# Nanobody design review: an Allopontixanthobacter DNA repair protein

The target was a DNA repair protein from Allopontixanthobacter, possibly a single domain of it: MPLADPRFLTFVRSHFENAREERLHVTYLDSAGHYLADETLATGLTHCAATRARTLFAKAMAADAKGFILAHNHPSGICRPSEDDIRSTDRVRHLAAALDIPLIDHLIVTTAHIYSMQSGRLL

Starting nanobody, numbered sequentially rather than by an antibody scheme: QVQLQESGGGLVQAGGSLTLSCAVSGLTGSSNLVGWFRQAPGKEREFVAAIHIFFDQIYYTDSVKGRFTISRDNAKNTVFLQMNSLKPEDTAVYYCAAPRQANIKGLRRPRMYDYWGQGTQVTVSS

Modelled complex:
Amino acid sequence: MPLADPRFLTFVRSHFENAREERLHVTYLDSAGHYLADETLATGLTHCAATRARTLFAKAMAADAKGFILAHNHPSGICRPSEDDIRSTDRVRHLAAALDIPLIDHLIVTTAHIYSMQSGRLL
Amino acid sequence: QVQLQESGGGLVQAGGSLTLSCAVSGLTGSSNLVGWFRQAPGKEREFVAAIHIFFDQIYYTDSVKGRFTISRDNAKNTVFLQMNSLKPEDTAVYYCAAPRQANIKGLRRPRMYDYWGQGTQVTVSS
Repeated sequence: MPLADPRFLTFVRSHFENAREERLHVTYLDSAGHYLADETLATGLTHCAATRARTLFAKAMAADAKGFILAHNHPSGICRPSEDDIRSTDRVRHLAAALDIPLIDHLIVTTAHIYSMQSGRLL
Repeated sequence: QVQLQESGGGLVQAGGSLTLSCAVSGLTGSSNLVGWFRQAPGKEREFVAAIHIFFDQIYYTDSVKGRFTISRDNAKNTVFLQMNSLKPEDTAVYYCAAPRQANIKGLRRPRMYDYWGQGTQVTVSS
């Protein structure tokens, strides 16, 4: 269970250390939840699912991923999803389901907390 | 700018043991995989073992399974390769390496690694 593993949360945070702008990151997993690959998909305020979906799923297929976890940071420190985060996540979730490579979670990362969009809770 | 430095090489008798260290600095972001490779004279560089710094995911080439153990310290600054039951065919220069982007599918291929140490010689005598 990657989200229950403190090593995974440490790994996720490492991608946003000293980040002054938003970054979108993806971790690809096999059917047992083991790490396959990861990538920073976008830097800056533009992380629209349509802009990055082709790259996200092309990389998923290349890694033989069976699922993936998205993460992005809020430099503001507000550890809550925006309306755009919700809509973008819903779009990615539907595309993922159609391709049978499910979105496991989308995490919002701040210095103090990590918020899980799947559970609706701080981790 | 990832930097890697091997140490711990030397001369050892067949059946003996040796521990190599790879001091690692500058690992950030997706550069979270450290691999060990070796190169015997006149041969191509070959994969030995790899470890993901954050996960308990460890990989070995078949010829070293059960004899070599890869590990890391808690600060993630040093990766170790414990080599037991050494054979003359283990004689090589041993390199640690890290890729710019970690990808398990390519972890056994030297060309997938962007940062390399200088190497440390291991010689196993009969």

Nothing was tested at the bench; all structures and effects on binding are model predictions.

## 1. S30G

With S30G, predicted binding held steady. The binder's Ser30, in CDR1, had hydrogen-bonded to the target's Asp38, whereas glycine only grazed Asp38 and His15. Elsewhere, binder Asn103 gained contact with target Ala37, and binder Phe54 left target Ser14. The serine's hydrogen bond appeared dispensable, but the parent was kept.

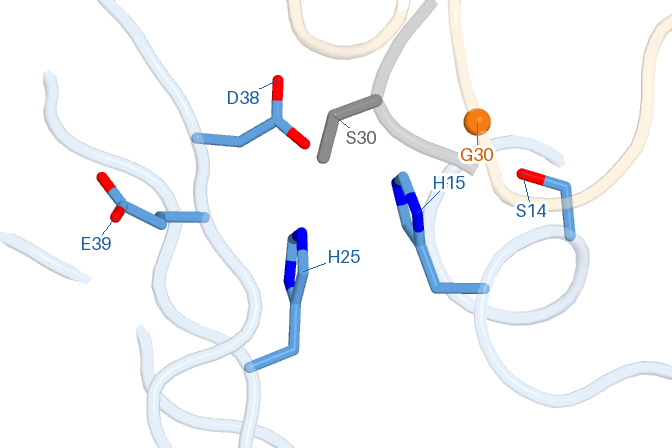
S30G, with the old side chain in gray, the new residue in orange and the target's Ser14, His15, His25, Asp38 and Glu39 in blue. Each close-up shows one of several predicted models, with close polar atoms joined by dashes; the text goes by what most predictions agree on, which may be fewer bonds.

## 2. F54E

For F54E, the model returned essentially unaltered binding. Phe54, in CDR2, had lain against Thr10, Phe11 and Ser14 on a target helix, and glutamate reached only Phe11. Binder His52 and Gln57 also lost some packing, while the backbone of binder Phe55 gained a hydrogen bond to target Arg7, which may have compensated. The parent stayed.

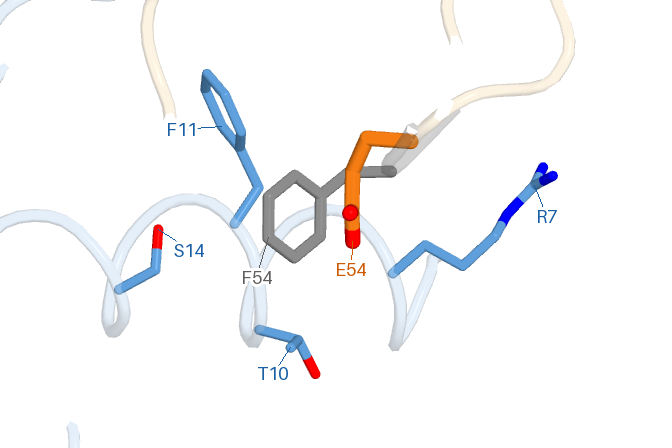
F54E beside the target's Arg7, Thr10, Phe11 and Ser14.

## 3. S30N

When S30N was applied, computed binding stayed flat. Asparagine can form hydrogen bonds, yet it neither replaced the serine's bond to target Asp38 nor found another lasting partner. Binder Gln57 also slipped off target His34. The parent was retained, and the bond at position 30 again looked optional.

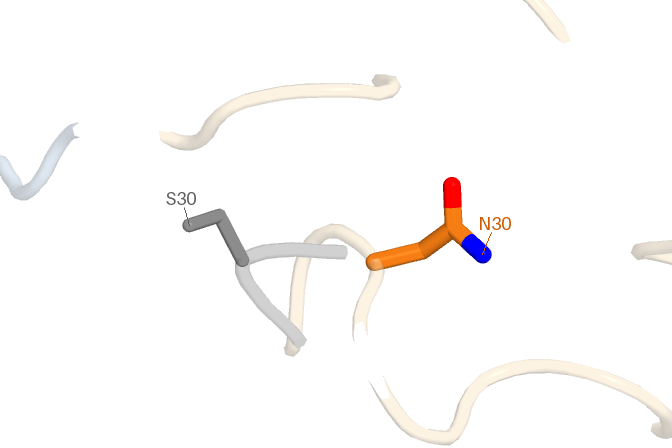
S30N, with the old binder overlaid on the new pose and no target residue near enough to draw.

## 4. Q57P

The binder was changed by Q57P, and a large predicted impairment followed. Gln57, in CDR2, had rested against the target's His34 and Tyr35 and hydrogen-bonded to the Tyr35 backbone. The candidate could not be placed reliably and was dropped. Proline cannot donate a hydrogen bond and restricts the backbone, and either property could have been responsible.

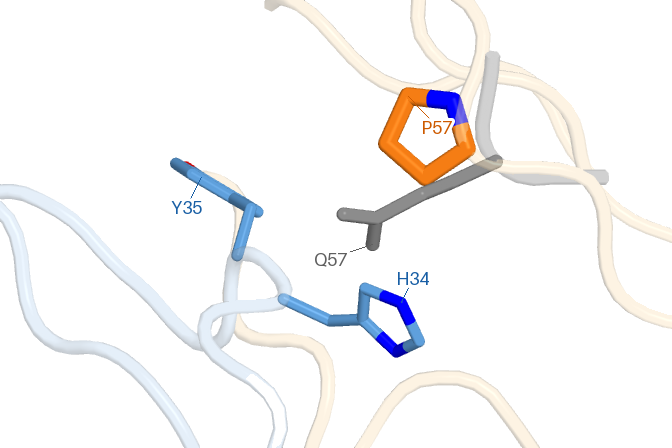
Q57P beside the target's His34 and Tyr35.

## 5. I104H

I104H was tried, and binding held steady in the model. Ile104, in CDR3, had packed against the target's Tyr35 and Leu36 and formed a backbone-to-backbone hydrogen bond with Leu36. Histidine kept both interactions with Leu36 but lost Tyr35, and binder His52 and Phe54 shed some helix contact. The main-chain bond needs no particular side chain, which may explain the tolerance. The parent stayed.

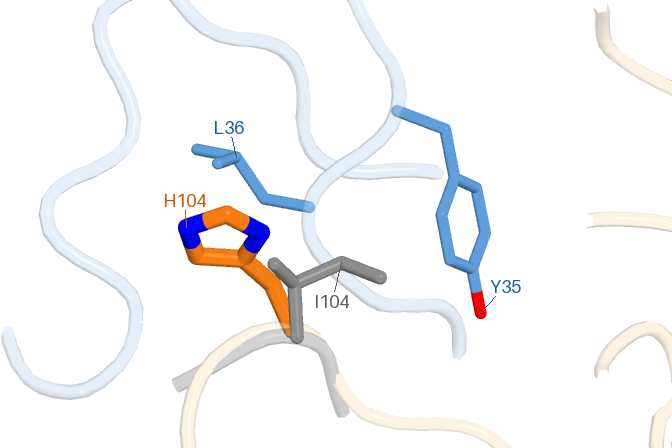
I104H beside the target's Tyr35 and Leu36.

## 6. S30D

The prediction for S30D was impaired binding. The candidate had no trustworthy pose and was set aside. Losing the serine's bond to target Asp38 was an unlikely cause, since glycine and asparagine had lost it harmlessly. More probably, the new carboxylate was repelled by the target's acidic Asp38 and Glu39.

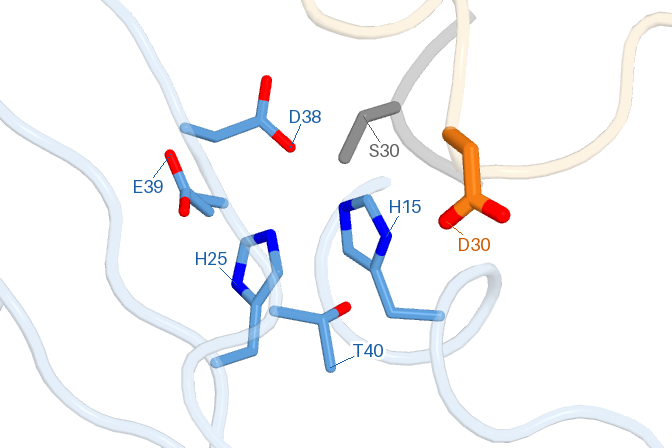
S30D among the target's His15, His25, Asp38, Glu39 and Thr40.

## 7. F54V, A102W and I104L

When F54V, A102W and I104L were applied together, predicted binding went down sharply. In the parent, Phe54 covered the target helix, while Ala102 and Ile104 both lay against target Tyr35, to which the Ala102 backbone also hydrogen-bonded. No dependable pose emerged, and the parent was kept. Tryptophan may have overfilled the alanine's space, but the candidate did not separate the three effects.

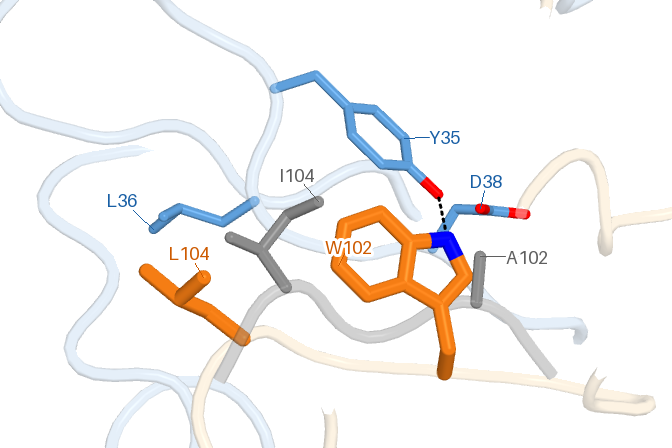
A102W and I104L near the target's Tyr35, Leu36 and Asp38.

## 8. S30A

The binder received S30A, with no net effect on computed binding. Removing the hydroxyl removed the bond to target Asp38, and alanine made no persistent contact. Binder Phe54 also lost target Ser14. The parent was retained; every uncharged replacement for its Ser30 had been tolerated.

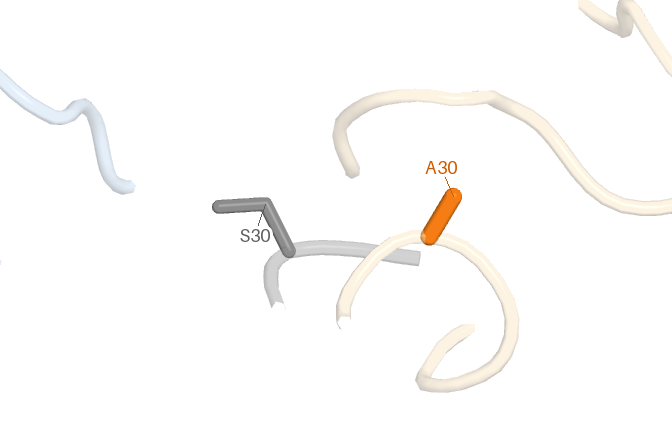
S30A, with the old binder superimposed on the new pose and no target residue within drawing range.

## 9. F54W

With F54W, binding dropped in the model. Phenylalanine had fitted against the target's Thr10, Phe11 and Ser14, but the tryptophan candidate had no reliable placement and was discarded. Since glutamate had been tolerated here, the likelier problem was the bulk of the indole against the helix, rather than any strict need for phenylalanine.

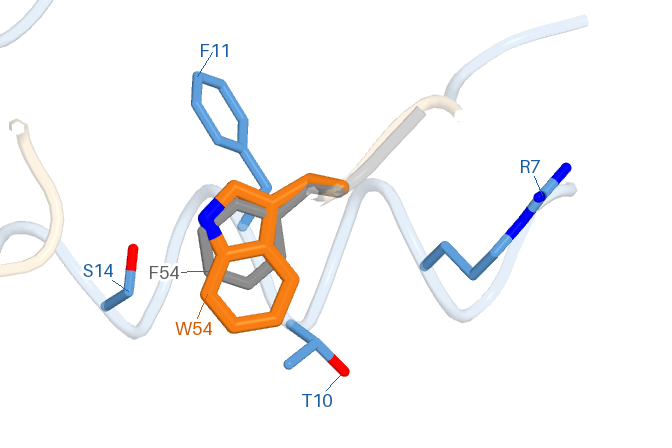
F54W beside the target's Arg7, Thr10, Phe11 and Ser14.

## 10. F55L

For F55L, the model returned improved binding. Leucine at this CDR2 position touched the same aromatic target residues as phenylalanine had: Phe8, Phe11 and Tyr35. Binder Asn103 gained contact with target Ala37, while binder Gln57 lost target His34. The contacts alone did not explain the gain, though a smaller, more flexible hydrophobic side chain may have settled more easily among the rings. This candidate became the parent.

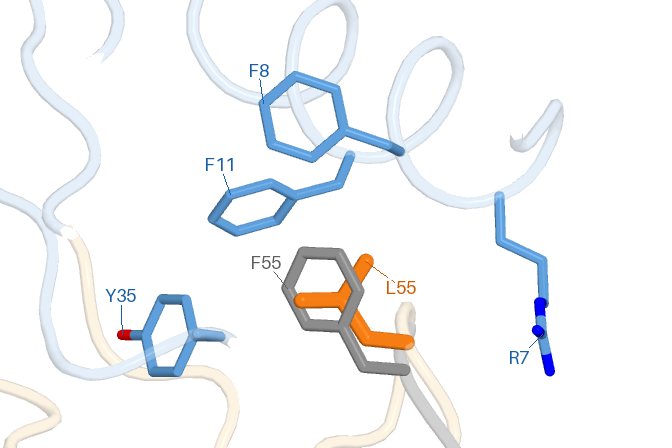
F55L among the target's Arg7, Phe8, Phe11 and Tyr35.

## 11. D56N

When D56N was applied, predicted binding went down. In the parent, Asp56 of CDR2 formed a salt bridge with target Arg7, which asparagine merely brushed. Because the substitution removed the charge while nearly preserving the shape, it pointed to the ion pair as the useful feature. Asp56 was kept.

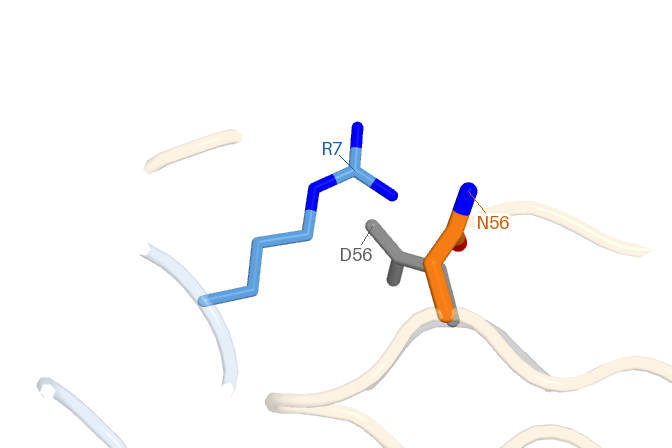
D56N beside the target's Arg7.

## 12. L55W

The binder was changed by L55W, and the computed result was severe impairment. Leucine had nestled among the target's Phe8, Phe11 and Tyr35, whereas tryptophan left the pose uncertain. The order of preference, leucine over phenylalanine over tryptophan, suggested a hydrophobic site with limited room. Leu55 stayed.

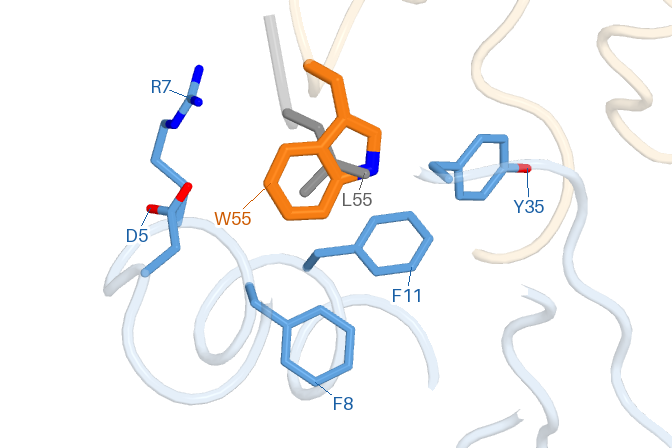
L55W among the target's Asp5, Arg7, Phe8, Phe11 and Tyr35.

## 13. N32V, I104V and G106L

N32V, I104V and G106L were tried together, and predicted binding rose. Val32, in CDR1, met target Phe11 as asparagine had, now with a nonpolar surface better suited to the ring. Val104 preserved the packing on target Tyr35 and Leu36 and the main-chain bond to Leu36. Position 106, in CDR3, had no consistent target contact before or after.

Binder Ala102 lost its packing against target Tyr35, and binder Lys105 lost both a hydrogen bond to the target's Ala62 backbone and a salt bridge to its Asp64. The contacts therefore did not account for the improvement, and no single substitution could be credited. All three were carried into the new parent.

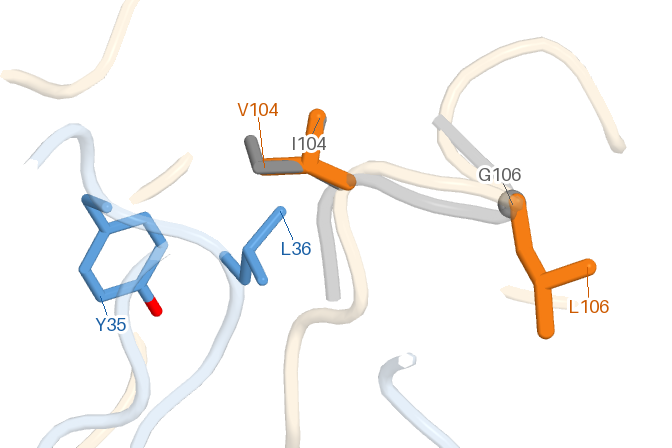
I104V and G106L with the target's Tyr35 and Leu36.

## 14. S30N, Q101L and N103P

The prediction for S30N, Q101L and N103P combined was greatly impaired binding. Position 30 went from slight contact to no stable contact. In CDR3, Leu101 gave up the glutamine's hydrogen bond to target Glu39 and only skimmed Asp38. Pro103 grazed target Leu36 and Ala37 but lost the asparagine's light contact with Ala62 and Ala63. Binder Lys105 regained its salt bridge to target Asp64.

S30N had been neutral in an earlier parent, so suspicion fell on the CDR3 pair, perhaps through proline distorting the loop. The candidate was dropped.

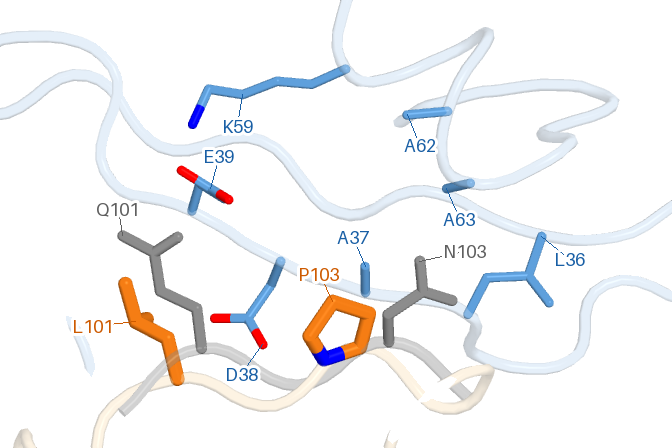
N103P and Q101L near the target's Leu36 to Glu39, Lys59, Ala62 and Ala63.

## 15. Q57E, Q101Y and N103W

When Q57E, Q101Y and N103W were applied, computed binding fell steeply. The parent's Gln57 had hydrogen-bonded to the backbone of target Tyr35 and its Gln101 to target Glu39, while its Asn103 sat loosely near target Ala62 and Ala63. No credible pose was found, so the parent stayed. Glutamate lacks glutamine's donor group, and the large aromatics may have crowded CDR3, but neither explanation was isolated.

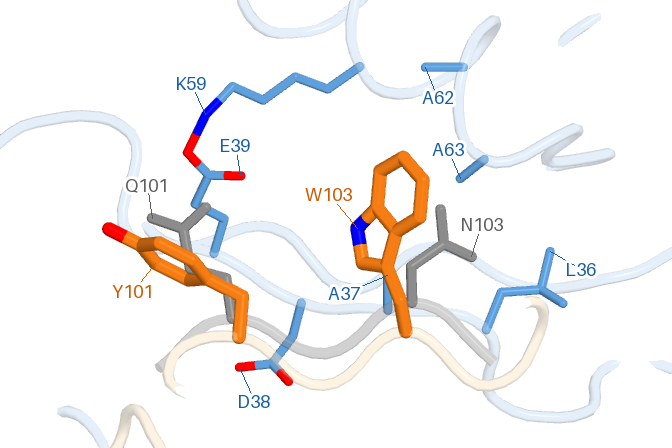
N103W and Q101Y near the target's Leu36 to Glu39, Lys59, Ala62 and Ala63.

## 16. N103L

The binder received N103L, and a predicted enhancement followed. Asparagine had only brushed the target's Leu36, Ala37, Ala62 and Ala63, whereas leucine packed against Ala63, plausibly a better match for this nonpolar patch. Binder Lys105 recovered its salt bridge with target Asp64. Binder Gln101 lost its bond to target Glu39, which suggested that bond was not essential. This candidate became the parent.

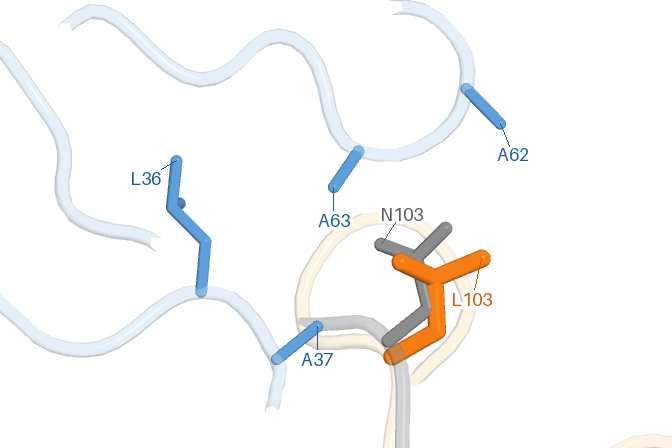
N103L beside the target's Leu36, Ala37, Ala62 and Ala63.

## 17. L33I, L55F and Q101R

With L33I, L55F and Q101R, binding dropped in the model. Ile33, in CDR1, came lightly against target Tyr35, which leucine had not, and binder Val32 gained packing there. Phe55 added target Phe11 to the leucine's contacts with Arg7, Phe8 and Tyr35. Arg101 turned a marginal contact with target Glu39 into a salt bridge but lay close to target Lys59, and binder Arg72 approached target Arg7.

Like-charge repulsion and the reversal of the favorable F55L may both have outweighed the new contacts. The parent was kept.

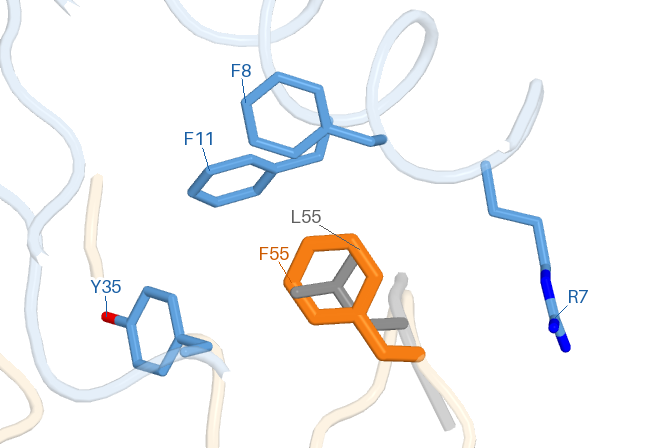
L55F among the target's Arg7, Phe8, Phe11 and Tyr35.

## 18. F54S, L55F and D56W

For F54S, L55F and D56W together, the model returned much weaker binding. Ser54 kept target Phe11 but lost Thr10 and Ser14, and Phe55 exchanged target Arg7 for Phe11. Trp56 lay against target Arg7 in place of the salt bridge, and binder Val32 lost target Phe11. The loss agreed with the earlier preferences for Leu55 and Asp56, though it could not be apportioned. The candidate was not adopted.

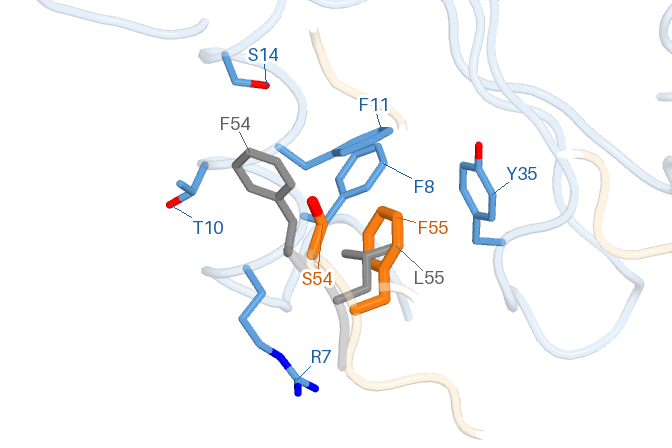
L55F and F54S with the target's Arg7, Phe8, Thr10, Phe11, Ser14 and Tyr35.

## The final design

Candidate 16 was the best overall, carrying N32V, F55L, N103L, I104V and G106L. Its interface was modelled with confidence, and its predicted binding was far better than that of the starting nanobody.

Final sequence: QVQLQESGGGLVQAGGSLTLSCAVSGLTGSSVLVGWFRQAPGKEREFVAAIHIFLDQIYYTDSVKGRFTISRDNAKNTVFLQMNSLKPEDTAVYYCAAPRQALVKLLRRPRMYDYWGQGTQVTVSS

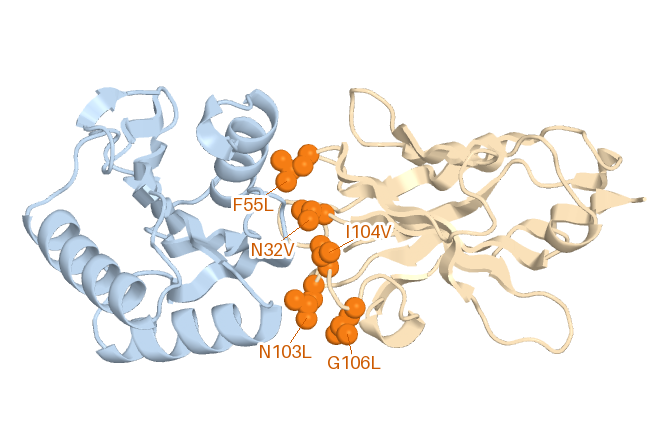
The final complex, with the target in pale blue, the binder in pale orange and the side chains that differ from the start as orange spheres.

## What the predictions favor for this target

The modelled interface centered on the target's Phe8, Phe11 and Tyr35, covered by the binder's Val32, His52, Phe54 and Leu55. The predictions favored a medium-sized aliphatic residue at binder position 55, an acid at 56 to pair with target Arg7, and keeping Gln57 for its bond to the target's Tyr35 backbone. Position 54 tolerated glutamate as well as phenylalanine.

In CDR3, the favored arrangement had a small Ala102 against target Tyr35, Leu103 against target Ala63, and Lys105 reaching target Ala62 and Asp64. Position 104 held its main-chain bond to target Leu36 as isoleucine, histidine or valine. Val32, Val104 and Leu106 were supported only as a group.

The predictions argued against tryptophan at binder positions 54 and 55, proline at 57, removing the charge at 56, and aspartate at 30, where small uncharged residues were interchangeable. Tryptophan at 102 or 103, proline at 103 and replacements for Gln101 appeared only in unfavorable combinations, so they remained suspect without being individually excluded.